Designing an antibody Fv against a DUF2383 domain-containing protein from Spirochaetota

Target sequence: MAIISIEDLLNRAREFEERLEKYYASIRDESQDNGVRLLTYYLSRHRRHLEEALSDYSPEELSRIGRVKLKYDIEFYPEKVFHLMKTPPQEVKGRELLEAAVGYDTELVDLYKKILQQPLSTEAAVLIESLIRLEERDIIMLKKMIAMNYF

Starting Fv, numbered sequentially along each chain: VH: QVQLVQSGAEVKKPGASVKVSCKASGYTSTRNSSSWVRQAPGQGIEWMGWILFPDGYTNYAQKVQGRVTMTTDRSTSTAYMDLRSLRSDDTAVYYCARHLRVPNATTRKLRLKLVWGQGTTVTVSS VL: DVVMTQSPLSLPVTLGQPASISCRSSQSLKKSVFGIPLNWFQQRPGQSPRRLIYKASKRASGVPDRFSGSGSGTDFTLKISRVEAEDVGFYYCMQDQNGQPTFGGGTKVEIK

Predicted complex (target, then binder):
Amino acid sequence: MAIISIEDLLNRAREFEERLEKYYASIRDESQDNGVRLLTYYLSRHRRHLEEALSDYSPEELSRIGRVKLKYDIEFYPEKVFHLMKTPPQEVKGRELLEAAVGYDTELVDLYKKILQQPLSTEAAVLIESLIRLEERDIIMLKKMIAMNYF
Amino acid sequence: QVQLVQSGAEVKKPGASVKVSCKASGYTSTRNSSSWVRQAPGQGIEWMGWILFPDGYTNYAQKVQGRVTMTTDRSTSTAYMDLRSLRSDDTAVYYCARHLRVPNATTRKLRLKLVWGQGTTVTVSS
Amino acid sequence: DVVMTQSPLSLPVTLGQPASISCRSSQSLKKSVFGIPLNWFQQRPGQSPRRLIYKASKRASGVPDRFSGSGSGTDFTLKISRVEAEDVGFYYCMQDQNGQPTFGGGTKVEIK
Repeated sequence: MAIISIEDLLNRAREFEERLEKYYASIRDESQDNGVRLLTYYLSRHRRHLEEALSDYSPEELSRIGRVKLKYDIEFYPEKVFHLMKTPPQEVKGRELLEAAVGYDTELVDLYKKILQQPLSTEAAVLIESLIRLEERDIIMLKKMIAMNYF
Repeated sequence: QVQLVQSGAEVKKPGASVKVSCKASGYTSTRNSSSWVRQAPGQGIEWMGWILFPDGYTNYAQKVQGRVTMTTDRSTSTAYMDLRSLRSDDTAVYYCARHLRVPNATTRKLRLKLVWGQGTTVTVSS
Repeated sequence: DVVMTQSPLSLPVTLGQPASISCRSSQSLKKSVFGIPLNWFQQRPGQSPRRLIYKASKRASGVPDRFSGSGSGTDFTLKISRVEAEDVGFYYCMQDQNGQPTFGGGTKVEIK
């Protein structure tokens, strides 16, 4: 039985965020639409949720949290979860990008919620809950941009 | 401000046990662990283990596994380290340390602070 | 067990000059989402240890800018850009990759 740890899953979440950053950079570099380019700057600056959540933790706390093994496996592989939009980067529109960004952030929230459903130490649960709050805050902001028809 | 006060020096014979206490004084946060290290005379630092408040989970160094027990008394905010079957090479200064989150008045964020006890000298001699 | 080997064991320095301490691990210390699990501690004469550096390169709160850490894999370095009299004491690296922290043997820094 493969035993997966919180550290393993958070490493995969970081890899997912890195793929997103590269993807947003490709859209920024190839787009002729200034609104889209500005949106990619916004999305790139707000992709540091793991770094932000972890910055308030000691090395000892992170060591203990990261070694928590999950009772039930979670399938989260960045290469399988991350889907490029079919639209070429130079043709991506602002609303389409916003909707994709909501989807990507939702994948992370789903991962973190699955982790939170496992038997966890109190300190592990607090960290995972903070990650969910950070991502949900961004999802709310993105949905507000969609609703206000910024594009 | 939080201080960690450890119990006093002890002289023991081989085969005996020692129990070192580590009491937090002053105001403390609710999320704590107590880590223990030791330092033999003229030597470096050796990690012994940690215990988590209030849950009581422990993790011990492999070298002392089976001889060490760490406990807590939540009512007194005190951590204990009990080392059994003492040998002469257990002679050392034993330190407790805790990670505390304390308010930063300037930023309104909690700040990570590693606080150490003053050390407890344990001498094991025949 | 991950063995941490420090050099030099003794480092006499001139006030105001740079100092450099090396630490080598018997196993590669891998960067994860939590950073590289390599720390540096200072122990002044007669005092408890204090953390200087964590994640190989991050300064702990209240640590002066003259302290910096670097390195990856098996080789790590602590640097003091300009040594001050209060920097006298022992310096230890420590790893925590496997939930069993181990310290280096220490480096004594003293003024020439």

All structures and binding effects here are predicted by computation, and none has been measured.

1. The first candidate combines H:Pro54→Thr in CDR-H2 with H:Lys109→Arg in CDR-H3 (H: and L: mark the antibody's heavy and light chains, and target residues have no prefix). It is expected to be a much stronger binder and becomes the best design so far. Neither position holds a steady contact before or after, although H:Trp50 now rests against Glu60. Replacing proline may let the loop settle differently, but the contacts do not explain so large a gain, and neither replacement can be credited alone.

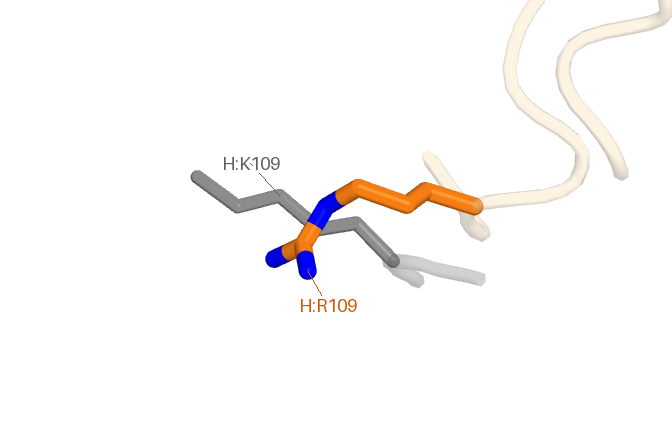
H:Lys109→Arg, with the old side chain gray and the new one orange; target residues, blue in the close-ups, are too distant to appear here. Here and below, any dashes link polar atoms that lie close in one sampled model; the text goes by what most predictions agree on, which may be fewer bonds.

2. H:Leu112→Met in CDR-H3 comes with L:Ser32→Arg in CDR-L1. Predicted binding is about the same, and neither is kept. Methionine retains leucine's contact with Tyr57 and also reaches Ser58, both in a target loop. Arginine trades serine's hydrogen bond to Glu7 for salt bridges with Glu7 and Asp8, and lies against Asn11. Exposed salt bridges often yield little once the cost of shedding water is paid.

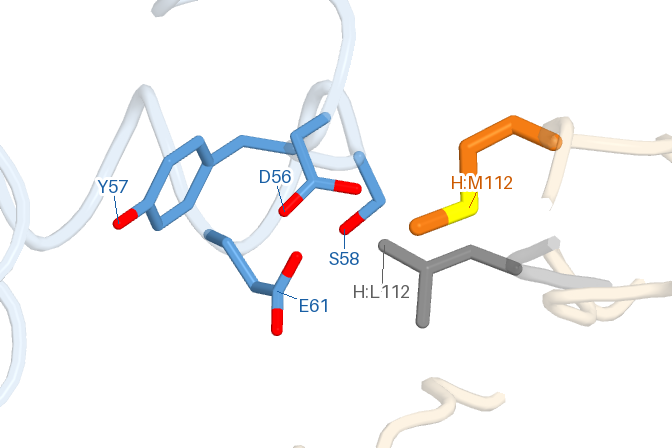
H:Leu112→Met beside target residues Asp56, Tyr57, Ser58 and Glu61.

3. H:Ser33→Arg in CDR-H1 is paired with H:Asp55→Asn in CDR-H2. The pair is predicted to be severely damaging and is dropped. Neither original residue has a stable contact, and the candidate cannot be placed reliably on the target, so its contacts are unknown. A long, positive side chain at H:33 may be crowded or repelled near Arg64, but the lost charge at H:55 could also matter.

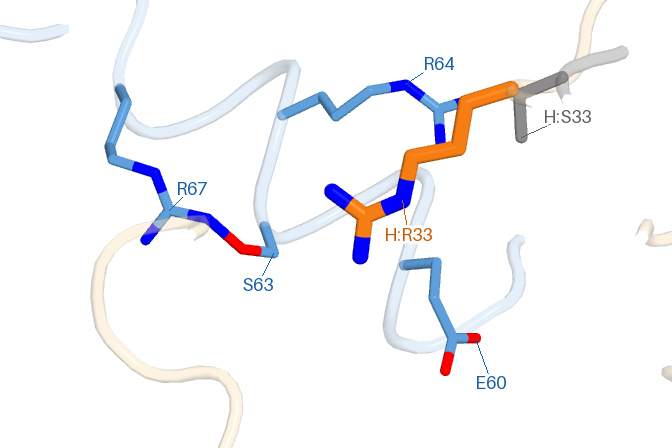
H:Ser33→Arg, overlaid on the earlier design's pose, with target residues Glu60, Ser63, Arg64 and Arg67.

4. H:Leu52→Gly, in CDR-H2, is predicted to be tolerated but brings no gain, so leucine stays. Leucine lies against Arg64, whereas glycine only grazes Glu123. H:Thr54 picks up a contact with Thr122, while H:Trp50 loses Glu60 and L:Val33 loses Leu50. The leucine side chain appears dispensable in this design, perhaps because its neighbors can adjust.

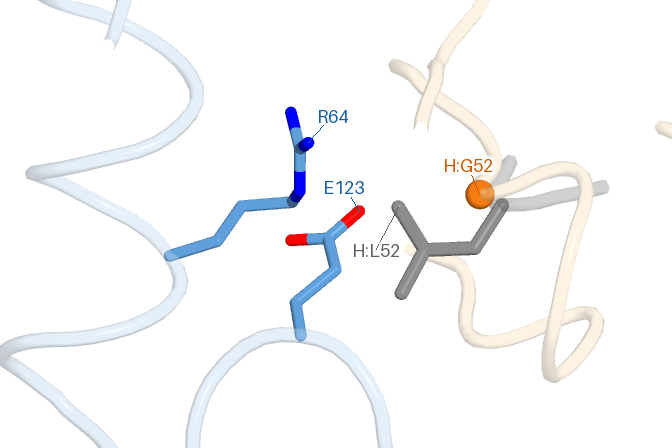
H:Leu52→Gly near target residues Arg64 and Glu123.

5. With H:Arg31→Tyr in CDR-H1 and H:Leu52→Tyr, the modelled interaction gets much weaker, and both are discarded. H:Arg31 has no persistent partner at this stage, and its tyrosine replacement merely brushes Glu61. H:Tyr52 meets Arg64 just as leucine does. Losing a positive charge near an acidic surface could be the cause, as could extra bulk at H:52, but the contacts do not settle it.

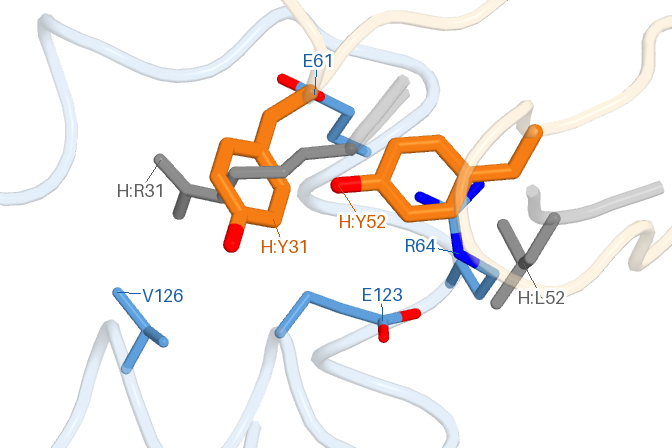
H:Leu52→Tyr and H:Arg31→Tyr with target residues Glu61, Arg64, Glu123 and Val126.

6. L:Phe34→Gln, in CDR-L1, leaves predicted binding essentially unchanged and is not adopted. Phenylalanine covers Glu7, Leu54, Leu62 and Gly66, a partly hydrophobic helical surface, and glutamine keeps only Leu62. Other residues may compensate: L:Val33 reaches Leu54, L:Lys31 forms a salt bridge with Glu18, and H:Trp50 touches Ser63.

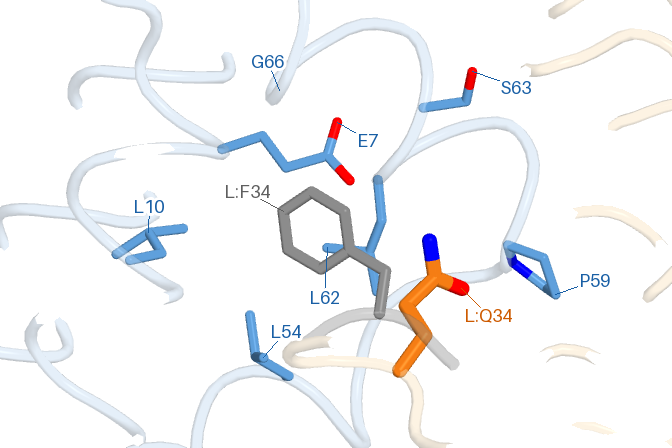
L:Phe34→Gln among target residues including Glu7, Leu10, Leu54, Leu62 and Gly66.

7. Together, H:Ser33→Asp and H:Asp55→Trp are predicted to impair binding, so the best design so far stands. Both positions acquire contacts that they lacked: H:Asp33 lies against Arg64 and forms a salt bridge with it, and H:Trp55 touches Thr122. However, H:Trp50 loses Glu60. Aspartate at H:33 suits Arg64 but also sits near acidic Glu60, which may offset the attraction. The effect of the tryptophan cannot be separated out.

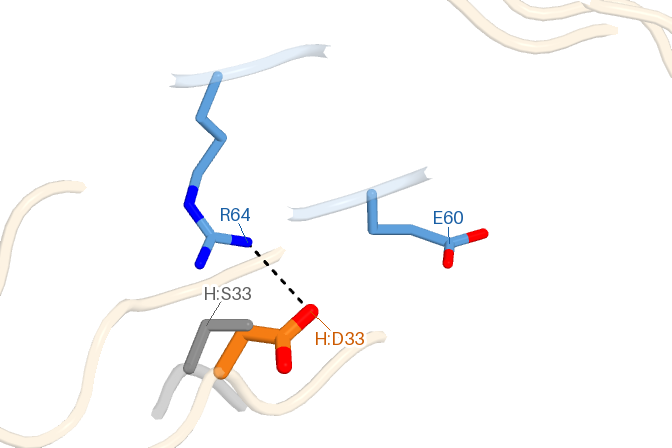
H:Ser33→Asp with target residues Glu60 and Arg64.

8. The candidate with L:Ser32→Gly is expected to be a far weaker binder and is set aside. The serine's hydrogen bond to Glu7 disappears, glycine bonds to Arg14 through its backbone instead, and H:Trp50 loses Glu60. Serine and the arginine of candidate 2 both engage Glu7, which suggests that this position needs a side chain able to donate a hydrogen bond. Glycine may also make the loop too flexible.

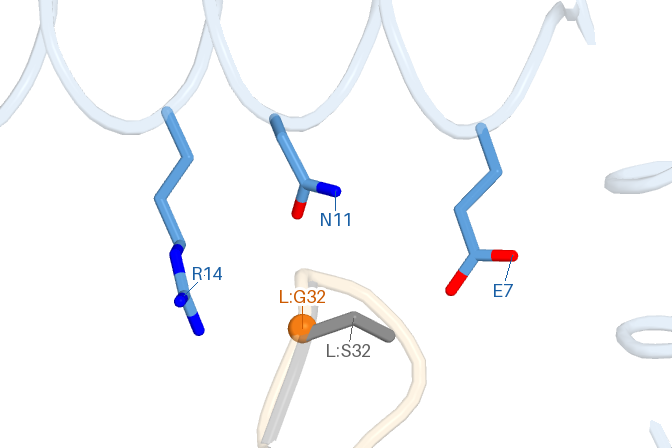
L:Ser32→Gly facing target residues Glu7, Asn11 and Arg14.

9. H:Ser33→Thr is predicted to be neutral, and serine is retained. Where serine has no consistent contact, threonine forms a hydrogen bond to Glu60 and fits against Glu60 and Glu61. A small hydroxyl side chain evidently can be accommodated here, although the added contacts bring no net advantage.

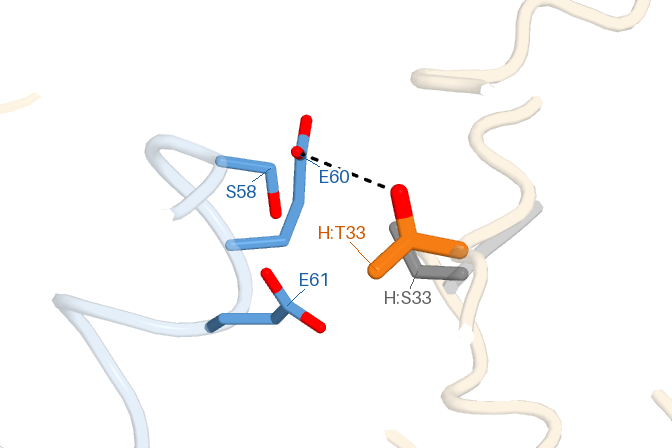
H:Ser33→Thr, with the earlier binder overlaid on the new pose, beside target residues Ser58, Glu60 and Glu61.

10. L:Asp96→Tyr, in CDR-L3, is predicted to improve binding and joins the replacements from candidate 1 in the best design so far. The aspartate has no lasting contact in the preceding design, while tyrosine lies against Pro59. Aromatic rings pair well with proline rings, and removing a negative charge in the vicinity of Glu60 may also help. Several heavy-chain contacts differ in this new model, which is the reference from here on.

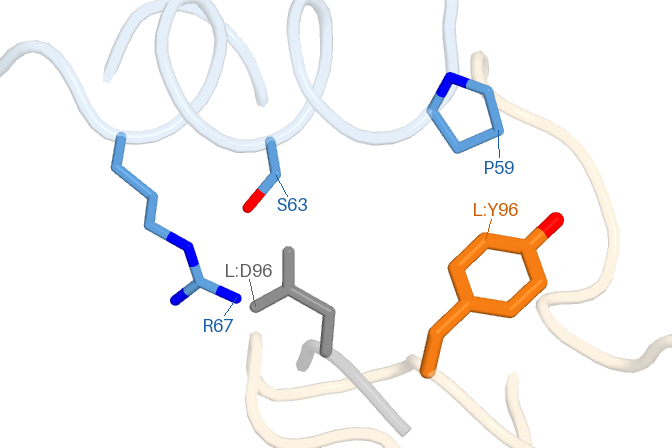
L:Asp96→Tyr with target residues Pro59, Ser63 and Arg67.

11. When H:Ser35→Asp in CDR-H1 accompanies H:Leu52→Val, predicted binding is much weaker, and neither is carried forward. H:Ser35 now donates a hydrogen bond to Glu60, which aspartate does not preserve. Leucine spans Glu60, Glu61 and Arg64, while valine reaches only Arg64. H:Ser33 also loses Glu60, and H:Arg31 loses its salt bridge with Glu61. New contacts, from H:Trp50 to Arg64, L:Ser32 to Glu7 and framework residue L:Arg51 to Glu60, do not make up the difference. Repulsion between H:Asp35 and Glu60 is a plausible cause, though valine may contribute.

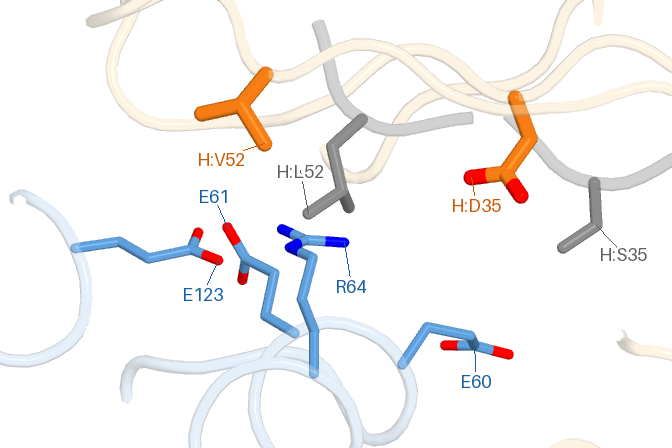
H:Leu52→Val and H:Ser35→Asp with target residues Glu60, Glu61, Arg64 and Glu123.

12. H:Ser33→Lys together with H:Trp50→Asn in CDR-H2 is predicted to be highly damaging, and the pair is rejected. Both original residues lie against Glu60, with the serine also hydrogen-bonded to it. No trustworthy bound arrangement emerges for the candidate. Lysine might seem a natural partner for glutamate, but it may be too long for this site, and asparagine gives up tryptophan's broad surface. Either could be responsible.

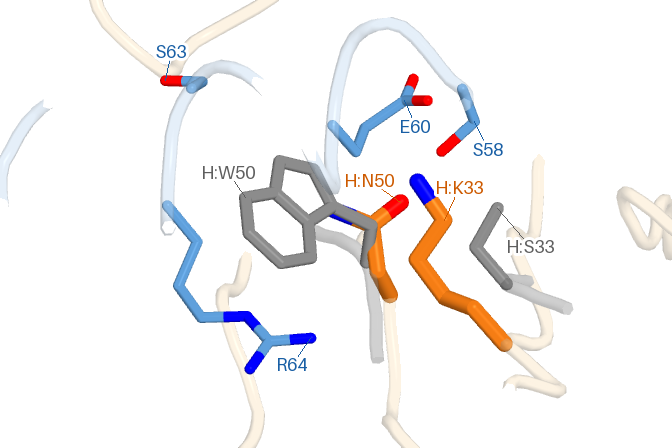
H:Ser33→Lys and H:Trp50→Asn near target residues Ser58, Glu60, Ser63 and Arg64.

13. After H:Ser29→Asp in CDR-H1, the modelled interaction is about as strong as before, and the replacement is not kept. Neither side chain engages the target steadily. The added charge is probably too far from the interface to matter.

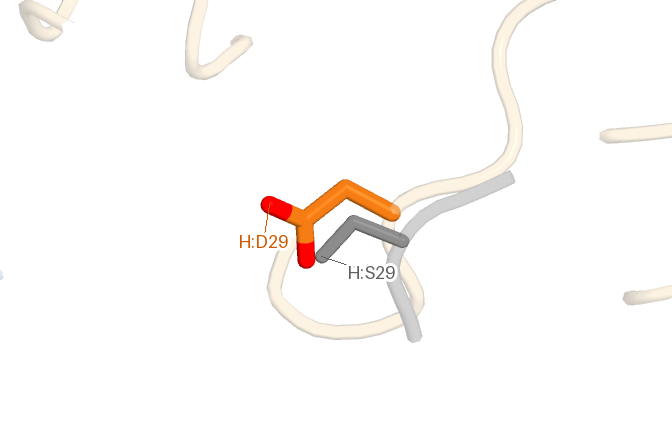
H:Ser29→Asp, with no target residue near enough to be shown.

14. H:Arg31→Lys is predicted to be tolerated without benefit, so arginine remains. In the best design so far, arginine forms salt bridges with Asp56 and Glu61, hydrogen-bonds to the Asp56 backbone and rests on Tyr57. Lysine preserves all of this except the salt bridge with Asp56, and H:Ser33 gains a hydrogen bond to Ser58. Either long, positive side chain seems to suit this acidic patch.

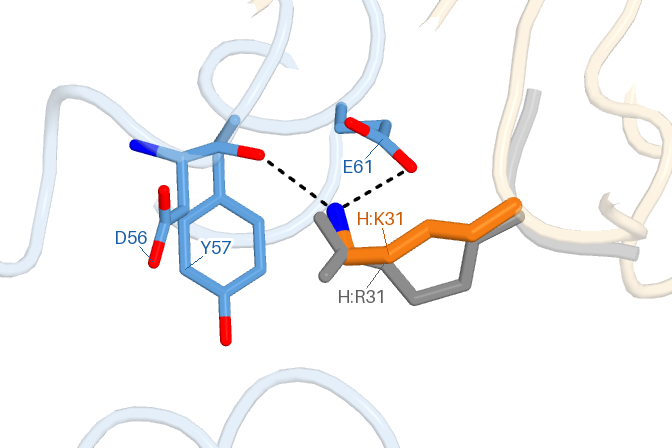
H:Arg31→Lys with target residues Asp56, Tyr57 and Glu61.

15. The candidate carrying H:Tyr57→Trp in CDR-H2 is expected to bind about equally well, and tyrosine stays. Each ring lies against Arg64, and with the replacement H:Trp50 also touches Ser63. An aromatic face is a good partner for arginine, and tyrosine apparently supplies enough of one.

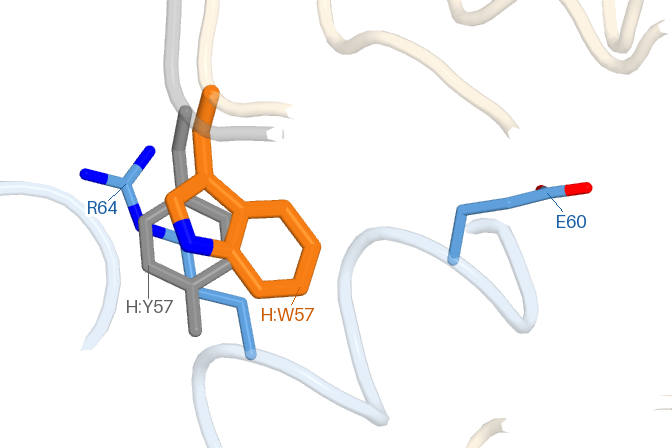
H:Tyr57→Trp beside target residues Glu60 and Arg64.

16. H:Thr54→Val makes no appreciable difference to predicted binding and is not adopted. Threonine now forms a hydrogen bond to Glu123, whereas valine, similar in shape but lacking the hydroxyl, only skims Arg64 and Glu123. That bond therefore seems to contribute little.

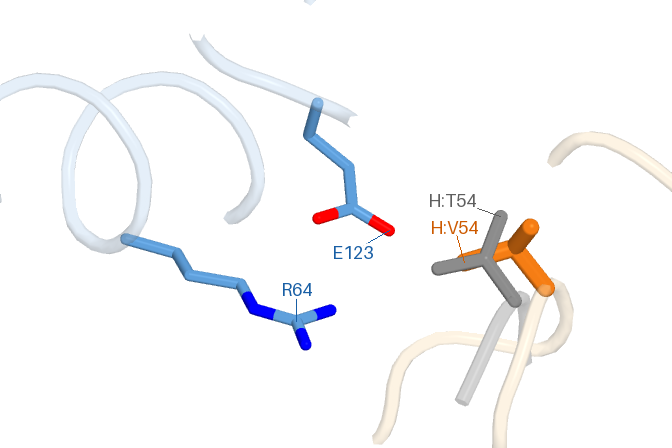
H:Thr54→Val near target residues Arg64 and Glu123.

17. With L:Phe34→Ser, the modelled interaction gets weaker, so phenylalanine is kept. Its ring contacts Glu7, Leu10, Leu54, Leu62 and Gly66, while serine scarcely reaches Leu62. The hydrogen bonds from L:Ser32 to Glu7 and from H:Thr54 to Glu123 vanish too, although L:Lys31 gains a salt bridge with Glu18. Since glutamine is tolerated in candidate 6, albeit in an earlier design, sufficient side-chain reach may matter more here than aromaticity.

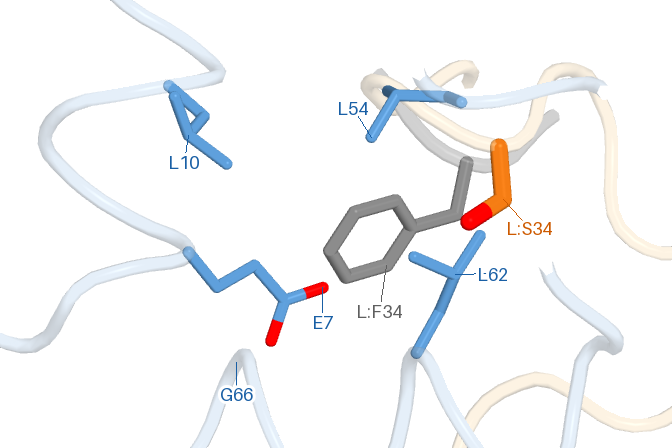
L:Phe34→Ser among target residues Glu7, Leu10, Leu54, Leu62 and Gly66.

The best design overall is candidate 10, carrying H:Pro54→Thr, H:Lys109→Arg and L:Asp96→Tyr. It is expected to be a much stronger binder than the starting Fv, and its interface is modelled with confidence.

Final sequence: VH: QVQLVQSGAEVKKPGASVKVSCKASGYTSTRNSSSWVRQAPGQGIEWMGWILFTDGYTNYAQKVQGRVTMTTDRSTSTAYMDLRSLRSDDTAVYYCARHLRVPNATTRRLRLKLVWGQGTTVTVSS VL: DVVMTQSPLSLPVTLGQPASISCRSSQSLKKSVFGIPLNWFQQRPGQSPRRLIYKASKRASGVPDRFSGSGSGTDFTLKISRVEAEDVGFYYCMQYQNGQPTFGGGTKVEIK

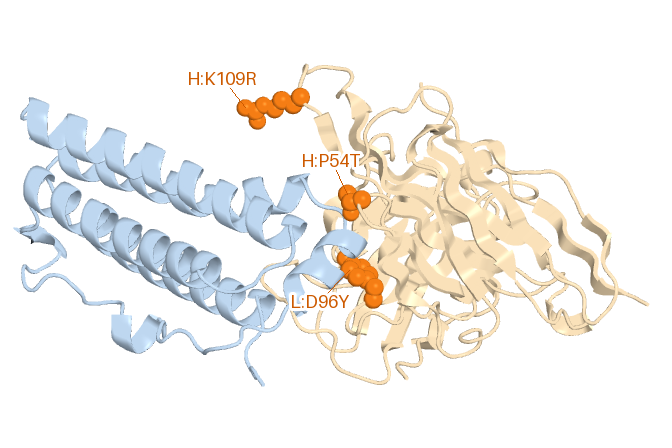
The whole final complex, with the target pale blue, the binder pale orange and the side chains that differ from the start shown as orange spheres.

For the target's stretch from Asp56 to Arg64, the predictions favor small hydrogen-bond donors around Glu60: serine or threonine at H:33 and serine at H:35, alongside H:His99 and the ring of H:Trp50. They favor arginine or lysine at H:31, facing Asp56 and Glu61, with H:Arg101 also pairing with Asp56. Tyrosine at L:96 suits Pro59, and leucine or methionine at H:112 suits the Tyr57–Ser58 loop. Arg64 accepts tyrosine or tryptophan at H:57 and forms a salt bridge with H:Asp55. Threonine or valine serves at H:54, and arginine is retained at H:109, although its own contribution is unknown.

On the neighboring helical surface, the predictions favor a side chain at L:32 that can bond to Glu7, and one at L:34 long enough to rest on Leu62, with phenylalanine covering the most surface. L:Val33 adds contact with Leu10 and Leu50.

The clearest replacements to avoid are glycine at L:32 and serine at L:34, each predicted to weaken binding on its own. Charged residues at H:33, aspartate at H:35, tyrosine at H:31 or H:52, and the loss of H:Trp50 or H:Asp55 also call for caution, though each appears only in a pair of replacements. Extra contacts alone do not ensure stronger predicted binding to this target.